The target is a dynein light chain from the fluke Paragonimus, possibly just one domain of the protein.

Target sequence: MVTVDIRHTEMEDEMKTAAVDAATHASENFTTEKEMAAYIKSQFDKKFKPVWHCVAGRDFGSYVTHHGGHIIYFYIDDRAFLLFKTG

The binder is a nanobody, numbered sequentially along its chain, with this starting sequence: QVQLQESGGGLVQAGGSLRLSCAASGNIDSIIAMGWYRQAPGKERELVASIFRFGSTNYADSVKGRFTISRDNAKNTVYLQMNSLKPEDTAVYYCAAIGPNIKRFNLGNPEDYAYWGQGTQVTVSS

Backbone model:
Amino acid sequence: MVTVDIRHTEMEDEMKTAAVDAATHASENFTTEKEMAAYIKSQFDKKFKPVWHCVAGRDFGSYVTHHGGHIIYFYIDDRAFLLFKTG
Amino acid sequence: QVQLQESGGGLVQAGGSLRLSCAASGNIDSIIAMGWYRQAPGKERELVASIFRFGSTNYADSVKGRFTISRDNAKNTVYLQMNSLKPEDTAVYYCAAIGPNIKRFNLGNPEDYAYWGQGTQVTVSS
Repeated sequence: MVTVDIRHTEMEDEMKTAAVDAATHASENFTTEKEMAAYIKSQFDKKFKPVWHCVAGRDFGSYVTHHGGHIIYFYIDDRAFLLFKTG
Repeated sequence: QVQLQESGGGLVQAGGSLRLSCAASGNIDSIIAMGWYRQAPGKERELVASIFRFGSTNYADSVKGRFTISRDNAKNTVYLQMNSLKPEDTAVYYCAAIGPNIKRFNLGNPEDYAYWGQGTQVTVSS
């Protein structure tokens, strides 16, 4: 079964839950991390207004500037997702 | 606090169908996922199906294609449609929810679920 590990977030519960949901769906339905990231970004742009950015992968470091309260870094199993908003 | 109340259990013949309901009340906005567990006599609780708040679903292999989990957000209710029931599906079925502020969880680990219903018996006769 799926393991979720939220490493860092400033999000409130609704947005956090939406991020985990989108990434779980993406992990089940796409085979490349690029497709997964594109799906998650698209869902967030639609649901929470643009502009969102998503990185999906296994071994990356990151340092980004984001709109306050609009960042999450988490794992679905062994795959990491970084999702954040600018603008 | 979240309260969970199951309904819909009963006795059914093999090949039949049942629909379980789990109504959630209280601070439901913090629920990340809800699911159904089952426990047969002498066995450990096992995940049957789970649904995230916004619709993504997960199933145990033993029930894929036979059971369907769904959610009515207006009623804060999760359903488990159980088709093609087998005697080995006989168990107490528990509704469970992953609560607020949890940072790490596995859908198949019952210890990660903060809220549980009292359970509803499903008995499938041969």

The site combines the target's N-terminal segment, Met1 to Ile6, with a helical face running from Glu14 to Glu28. At the start, the binder's CDR3 loop pairs backbone to backbone with that segment, while CDR2 lies against the helix around the target's Asp21. All structures and binding outcomes here are computed, and none is measured. Each step changes the binder and is compared with the working design, the best one so far.

## Step 1

Problem: Does Pro100 to Lys, in CDR3, give the target a stronger predicted partner than the working design?

Solution: No, a weaker one. Proline only grazes the target's Asp13, whereas lysine rests against it. That closer contact does not explain the loss; proline's rigidity may help shape the loop. Pro100 stays.

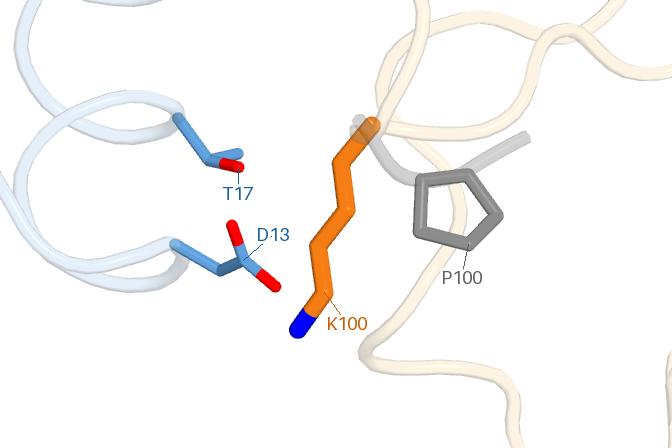
Pro100 to Lys near the target's Asp13 and Thr17, with the old binder laid onto the new pose, the old side chain gray, the new one orange and target residues blue. These views use one predicted model apiece and draw its polar contacts as dashes; only those that persist from model to model count as bonds in the text.

## Step 2

Problem: Would dropping the pair Asn58 to Leu, in CDR2, and Pro100 to Lys mean missing a better predicted binder?

Solution: No, drop it; predicted binding declines. Asn58 skims the target's Met1 and Val2, while leucine settles against Val2, Thr24 and Glu28. Lys100 now forms a salt bridge with the target's Asp13 and a backbone hydrogen bond to Lys16, but the binder's Asn106 loses its bond to the target's Met1 backbone. Step 1 makes lysine the suspect, leaving leucine's effect unknown.

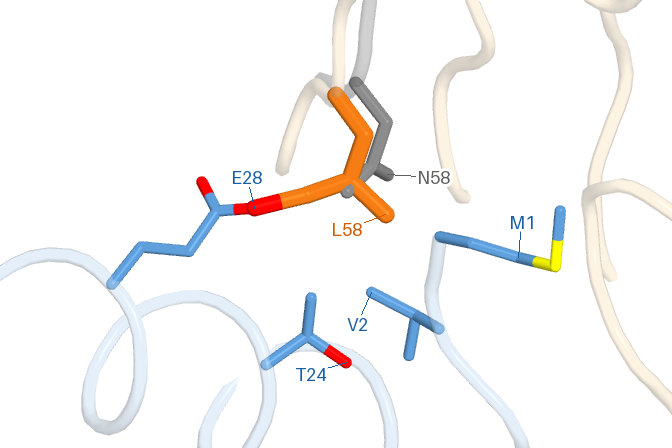
Asn58 to Leu with the target's Met1, Val2, Thr24 and Glu28.

## Step 3

Problem: Say whether Arg104 to Lys, in CDR3, hurts or helps predicted binding.

Solution: Neither. Arginine lies against the target's Asp5 and forms a salt bridge with it. Lysine touches Thr3 and Asp5 without the bridge, so that charge pair seems dispensable. Arg104 stays.

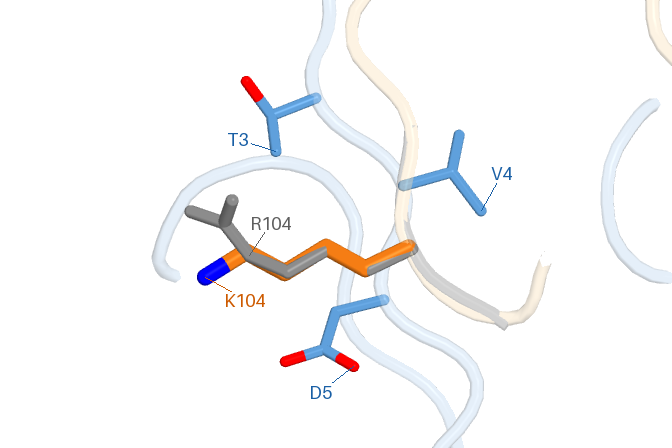
Arg104 to Lys with the target's Thr3, Val4 and Asp5.

## Step 4

Problem: Should I expect Gly55 to Leu, in CDR2, to leave binding intact or change it?

Solution: Expect it to stay intact. Both residues hydrogen-bond to the target's Asp21 through their backbone, and leucine's side chain adds no contact. Gly55 remains for this step.

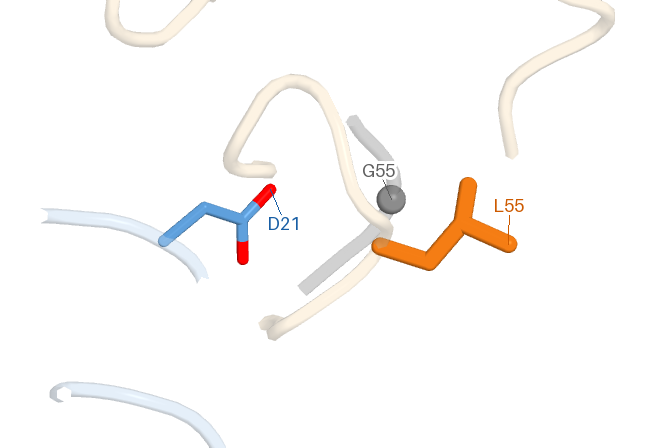
Gly55 to Leu beside the target's Asp21.

## Step 5

Problem: Could you check whether Phe52 to Leu, in CDR2, makes a stronger predicted partner?

Solution: It makes a weaker one. Phenylalanine covers the target's Val20, Asp21 and Thr24, but leucine no longer reaches Thr24. The flat ring probably fits this stretch of helix better, and Phe52 stays.

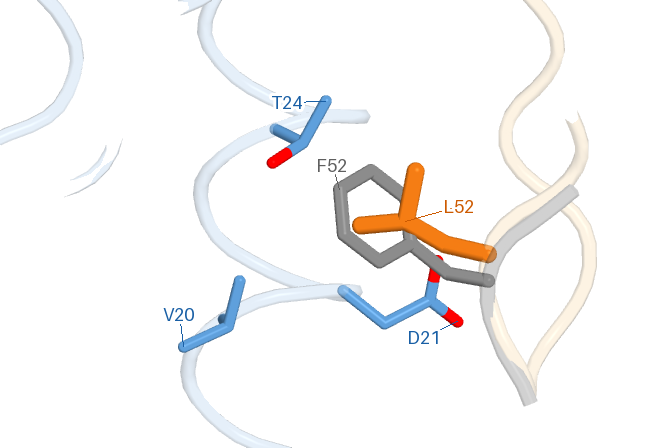
Phe52 to Leu with the target's Val20, Asp21 and Thr24.

## Step 6

Problem: If I drop Arg53 to Lys, in CDR2, from the panel, do I miss a better binder?

Solution: No, it is predicted to bind about the same. Either long, positive side chain leans on the target's Thr17, so the contact appears not to need arginine's particular tip. The working design is unchanged.

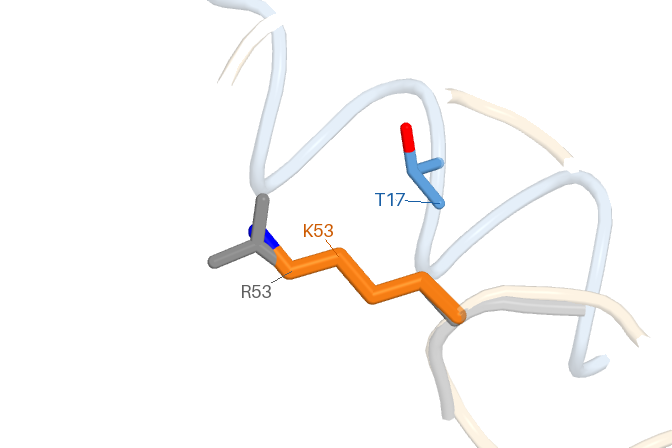
Arg53 to Lys beside the target's Thr17.

## Step 7

Problem: Say whether Gly55 to Val with Ser56 to Ala, both in CDR2, hurts or helps predicted binding.

Solution: It helps greatly. Both positions keep their backbone hydrogen bonds to the target's Asp21, although serine's other bonds to it disappear. Valine adds contact with the target's His25, alanine nestles against Thr24 and His25, and the binder's Arg53 gains a backbone bond to Asp21. Compact nonpolar groups may let the loop sit more snugly, though neither change can be credited alone. Both enter the working design.

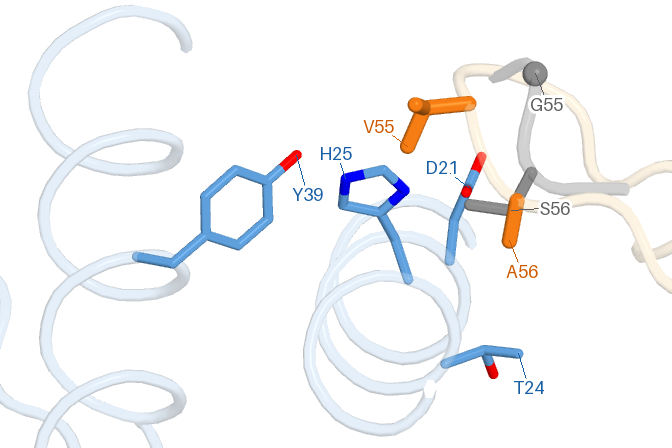
Gly55 to Val and Ser56 to Ala with the target's Asp21, Thr24, His25 and Tyr39.

## Step 8

Problem: Should I expect Phe54 to Tyr, in CDR2, with Leu107 to Thr, in CDR3, to alter binding?

Solution: No, predicted binding is about the same. Tyrosine keeps phenylalanine's contacts with the target's Ala18 and Asp21 and adds Thr17 and Lys47. Threonine preserves the backbone pairing with the target's Val2, trading leucine's nonpolar contact for another hydrogen bond. The binder's Phe52 reaches the target's Val4 and Asn58 bonds to Glu28, while Asn106 loses its bond to Met1. Gains and losses may cancel, and neither change is kept.

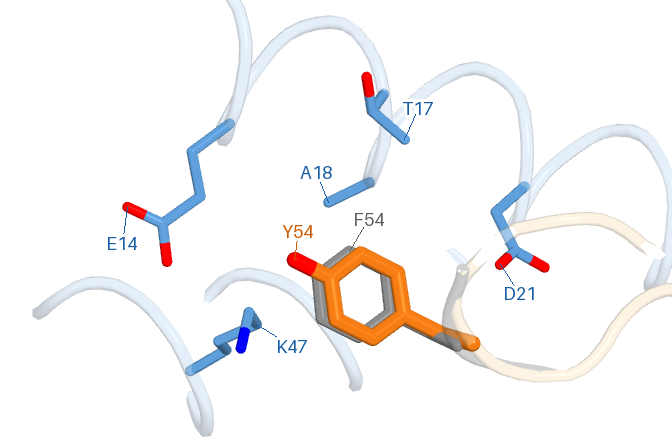
Phe54 to Tyr with the target's Thr17, Ala18, Asp21 and Lys47.

## Step 9

Problem: Does Phe54 to Leu give the target a stronger predicted partner?

Solution: No, a weaker one. Leucine touches the target's Asp21 and His25 but gives up Ala18 and the backbone bond to Asp21. The binder's Phe52 also loses contact with Asp21, and Val55 loses its hold on both Asp21 and His25. An aromatic ring here seems to seat the surrounding loop, so Phe54 stays.

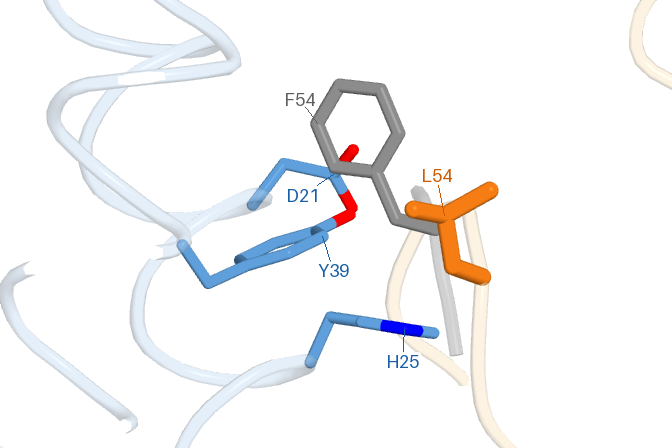
Phe54 to Leu with the target's Asp21, His25 and Tyr39, the old binder laid onto the new pose.

## Step 10

Problem: Would dropping Phe105 to Tyr, in CDR3, mean missing a better binder?

Solution: No, drop it; predicted binding declines sharply. Both residues lie against the target's Val4 and pair with its backbone, so the contacts do not explain the fall. The added hydroxyl may be costly to bury in nonpolar surroundings.

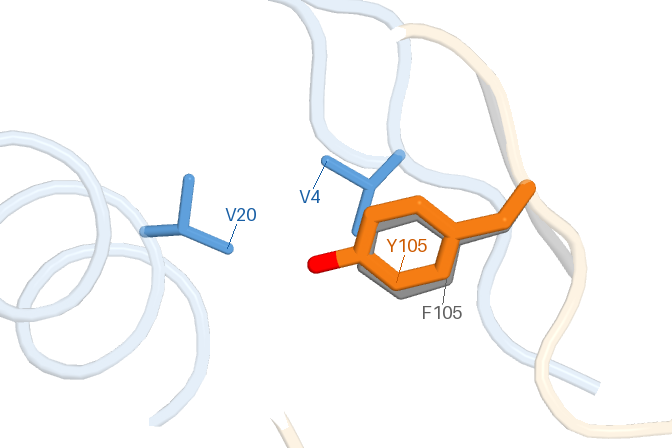
Phe105 to Tyr with the target's Val4 and Val20.

## Step 11

Problem: Say whether Phe52 to Tyr with Phe105 to Ile hurts or helps predicted binding.

Solution: It hurts badly. The original rings cover the target's Val20, Asp21 and Thr24 on the helix and Val4 on the strand. The variant has no reliably modelled placement, so its contacts are unknown and the blame cannot be divided. Both phenylalanines stay.

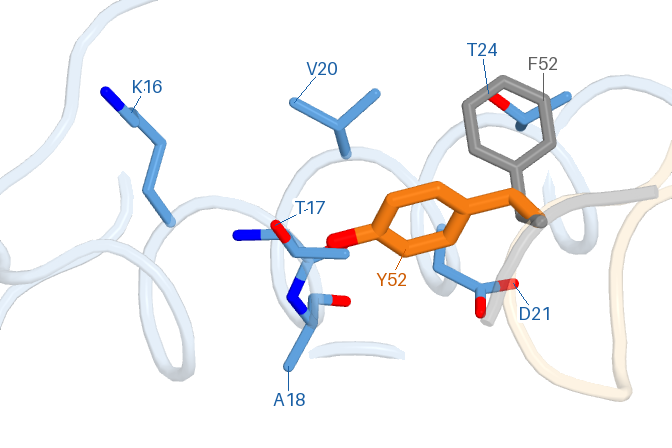
Phe52 to Tyr near the target's Val20, Asp21 and Thr24, the variant laid onto the earlier design's pose.

## Step 12

Problem: Should I expect Phe54 to Arg with Leu107 to Glu to leave binding intact or change it?

Solution: Expect a change, much for the worse. Phe54 normally rests on the target's Ala18 and Asp21, and Leu107 on Val2, but the variant cannot be placed with confidence. Putting charges where nonpolar groups meet the target is a plausible cause, though either change could be responsible. Neither is kept.

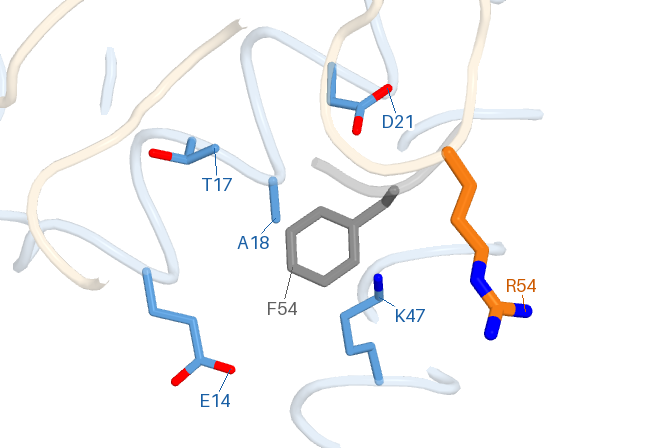
Phe54 to Arg near the target's Thr17, Ala18 and Asp21, the variant laid onto the earlier design's pose.

## Step 13

Problem: Could you check whether Leu107 to Tyr makes a stronger predicted partner?

Solution: It makes a far weaker one. Tyrosine touches the target's Val2 and Val4 and hydrogen-bonds to Thr24, but loses leucine's backbone pairing with Val2. The binder's Arg53 also loses its backbone bond to the target's Asp21. The bulky ring probably pries the strands apart at this end, and Leu107 stays.

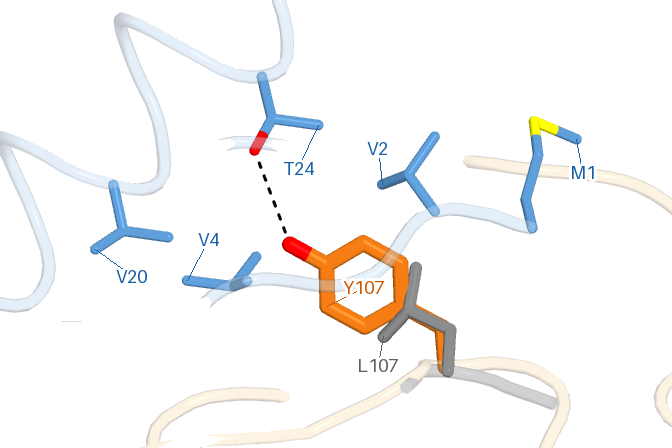
Leu107 to Tyr with the target's Val2, Val4 and Thr24.

## Step 14

Problem: If I drop Asn58 to Leu on its own from the panel, do I miss a better binder?

Solution: Yes, keep it; it is predicted to bind better. Asparagine only brushes the target's Val2, Thr24 and Glu28, whereas leucine fits against them, probably burying nonpolar surface between the N-terminus and the helix. This suggests that Lys100 masked a useful change in step 2, although the background then was different. Leu58 joins the working design.

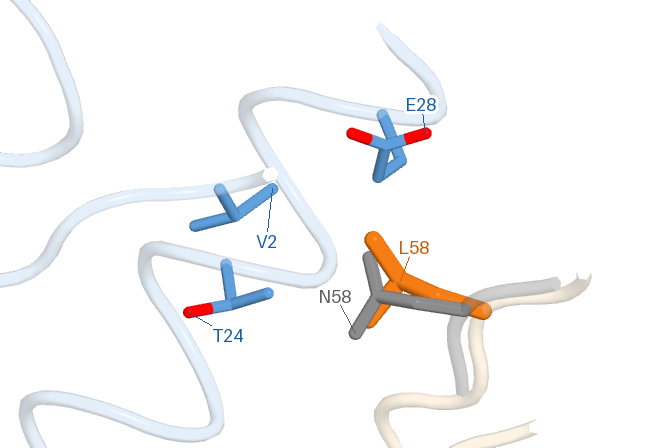
Asn58 to Leu with the target's Val2, Thr24 and Glu28.

## Step 15

Problem: Say whether Phe54 to Tyr alone hurts or helps predicted binding.

Solution: Neither. Tyrosine keeps the target's Ala18 and Asp21, backbone bond included, but loses the Thr17 and Lys47 contacts that phenylalanine has in this design. The binder's Val55 also eases away from the target's Asp21. Thr17 and Lys47 were gained in step 8, equally without net effect, so they look peripheral. Phe54 stays.

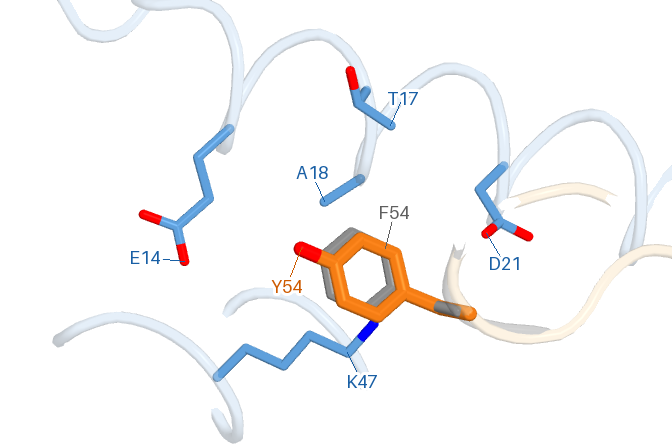
Phe54 to Tyr with the target's Thr17, Ala18, Asp21 and Lys47.

## Step 16

Problem: Should I expect Phe52 to Tyr alone to leave binding intact or change it?

Solution: Expect it to become much worse. Tyrosine still touches the target's Val20 and Thr24, reaches Met1 and hydrogen-bonds to Asp21, but the whole binder shifts. Its Arg53 swaps a backbone bond to Asp21 for a salt bridge, and its Ala56 meets Met1 and Glu28. Meanwhile, the binder's Leu47 leaves the target's Met1 and Phe54 leaves Thr17. Accommodating the hydroxyl apparently costs more than the new contacts repay, so Phe52 stays.

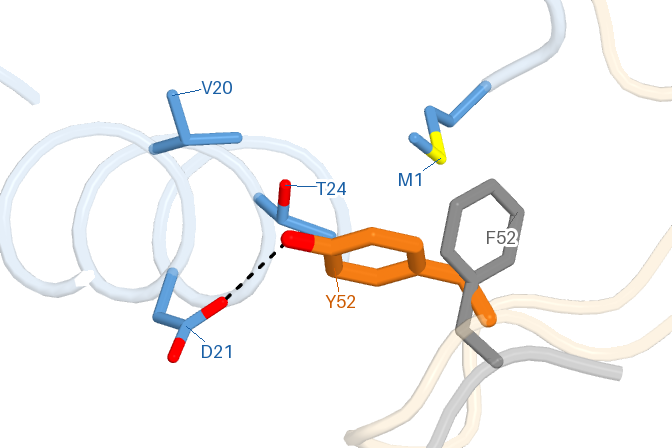
Phe52 to Tyr with the target's Met1, Val20, Asp21 and Thr24, the old binder laid onto the new pose.

## Step 17

Problem: Does Lys103 to Asp, in CDR3, give the target a stronger predicted partner?

Solution: Yes, a stronger one. Aspartate keeps the backbone pairing with the target's Ile6 and adds a salt bridge to Lys16, plausibly replacing repulsion with attraction. The binder's Ile32, in CDR1, gains the target's Thr17 and Val20, and Ile102 gains Ile6. In exchange, the binder's Phe52 leaves Val20, and Pro100 loses its contacts with Asp13 and Lys16. Asp103 enters the working design.

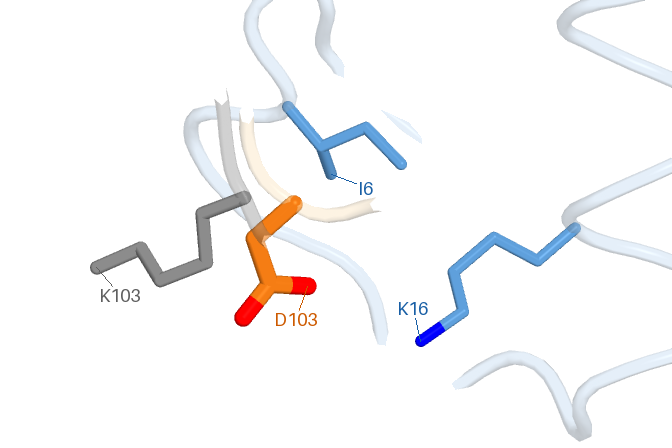
Lys103 to Asp with the target's Ile6 and Lys16.

## Step 18

Problem: Would dropping Thr57 to Asn, in CDR2, with Arg104 to Ile mean missing a better binder?

Solution: No, drop the pair; predicted binding falls steeply. Thr57 hardly reaches the target's Glu28, while Arg104 forms a salt bridge with Asp5. No trustworthy pose emerges for the variant, leaving the cause unresolved. Lysine is tolerated without that bridge in step 3, so losing it is unlikely to be the whole explanation.

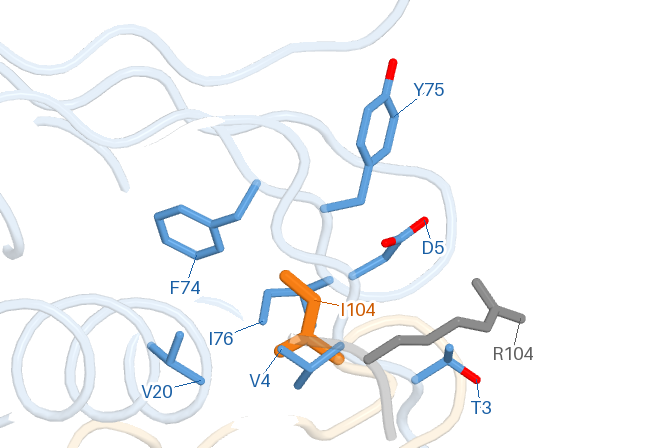
Arg104 to Ile near the target's Thr3, Val4 and Asp5, the variant laid onto the earlier design's pose.

## Step 19

Problem: Say whether Leu58 to Asn with Asp103 to Glu hurts or helps predicted binding.

Solution: It hurts greatly. Asparagine replaces leucine's fit against the target's Val2, Thr24 and Glu28 with a hydrogen bond to Glu28. Glutamate keeps the backbone pairing with the target's Ile6 but misses Lys16, perhaps because it is too long. The binder's Phe52 regains the target's Val20, while Ile32 and Ile102 lose the contacts gained in step 17. Step 14 suggests that the asparagine accounts for part of the loss, but glutamate's share is untested. Neither change is kept.

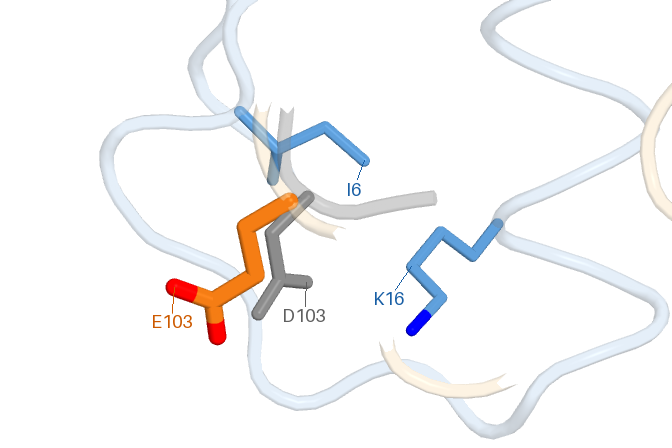
Asp103 to Glu with the target's Ile6 and Lys16.

## What this target wants

The best design is the one from step 17, carrying Gly55 to Val, Ser56 to Ala, Asn58 to Leu and Lys103 to Asp. It is predicted to bind far better than the start, with a confidently modelled interface.

Final sequence: QVQLQESGGGLVQAGGSLRLSCAASGNIDSIIAMGWYRQAPGKERELVASIFRFVATLYADSVKGRFTISRDNAKNTVYLQMNSLKPEDTAVYYCAAIGPNIDRFNLGNPEDYAYWGQGTQVTVSS

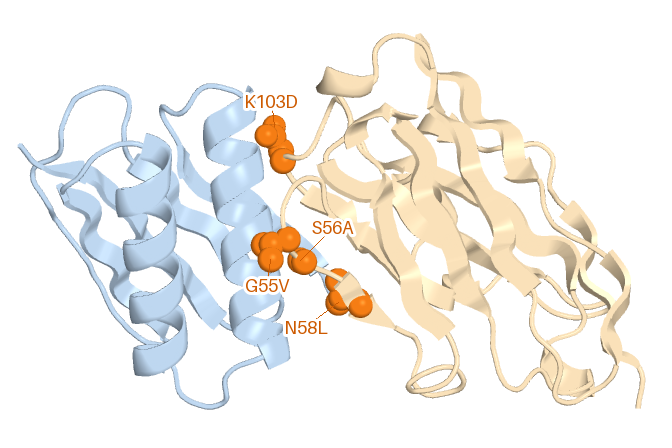
The whole final complex, with the target pale blue, the binder pale orange and the side chains that differ from the start as orange spheres.

On the helix, the predictions favor a CDR2 whose backbone, from position 53 to 56, hydrogen-bonds to the target's Asp21. They favor phenylalanine at binder position 52, phenylalanine or tyrosine at 54, and the compact pair Val55 and Ala56 against the target's His25. Leucine suits position 58, where the target's Val2, Thr24 and Glu28 meet.

Along the strand, they favor keeping binder positions 103, 105 and 107 paired with the backbone of the target's Ile6, Val4 and Val2. Aspartate suits 103, facing the target's Lys16, phenylalanine suits 105, and a moderate side chain such as leucine suits 107. Positions 53 and 104 accept arginine or lysine.

The predictions disfavor tyrosine at 52, 105 or 107, leucine at 52 or 54, and lysine at 100. Charges at 54 and 107 are suspect, though tried only together. A new hydrogen bond or salt bridge is no guarantee of better predicted binding, especially when it disturbs the backbone bonds and nonpolar fit already in place.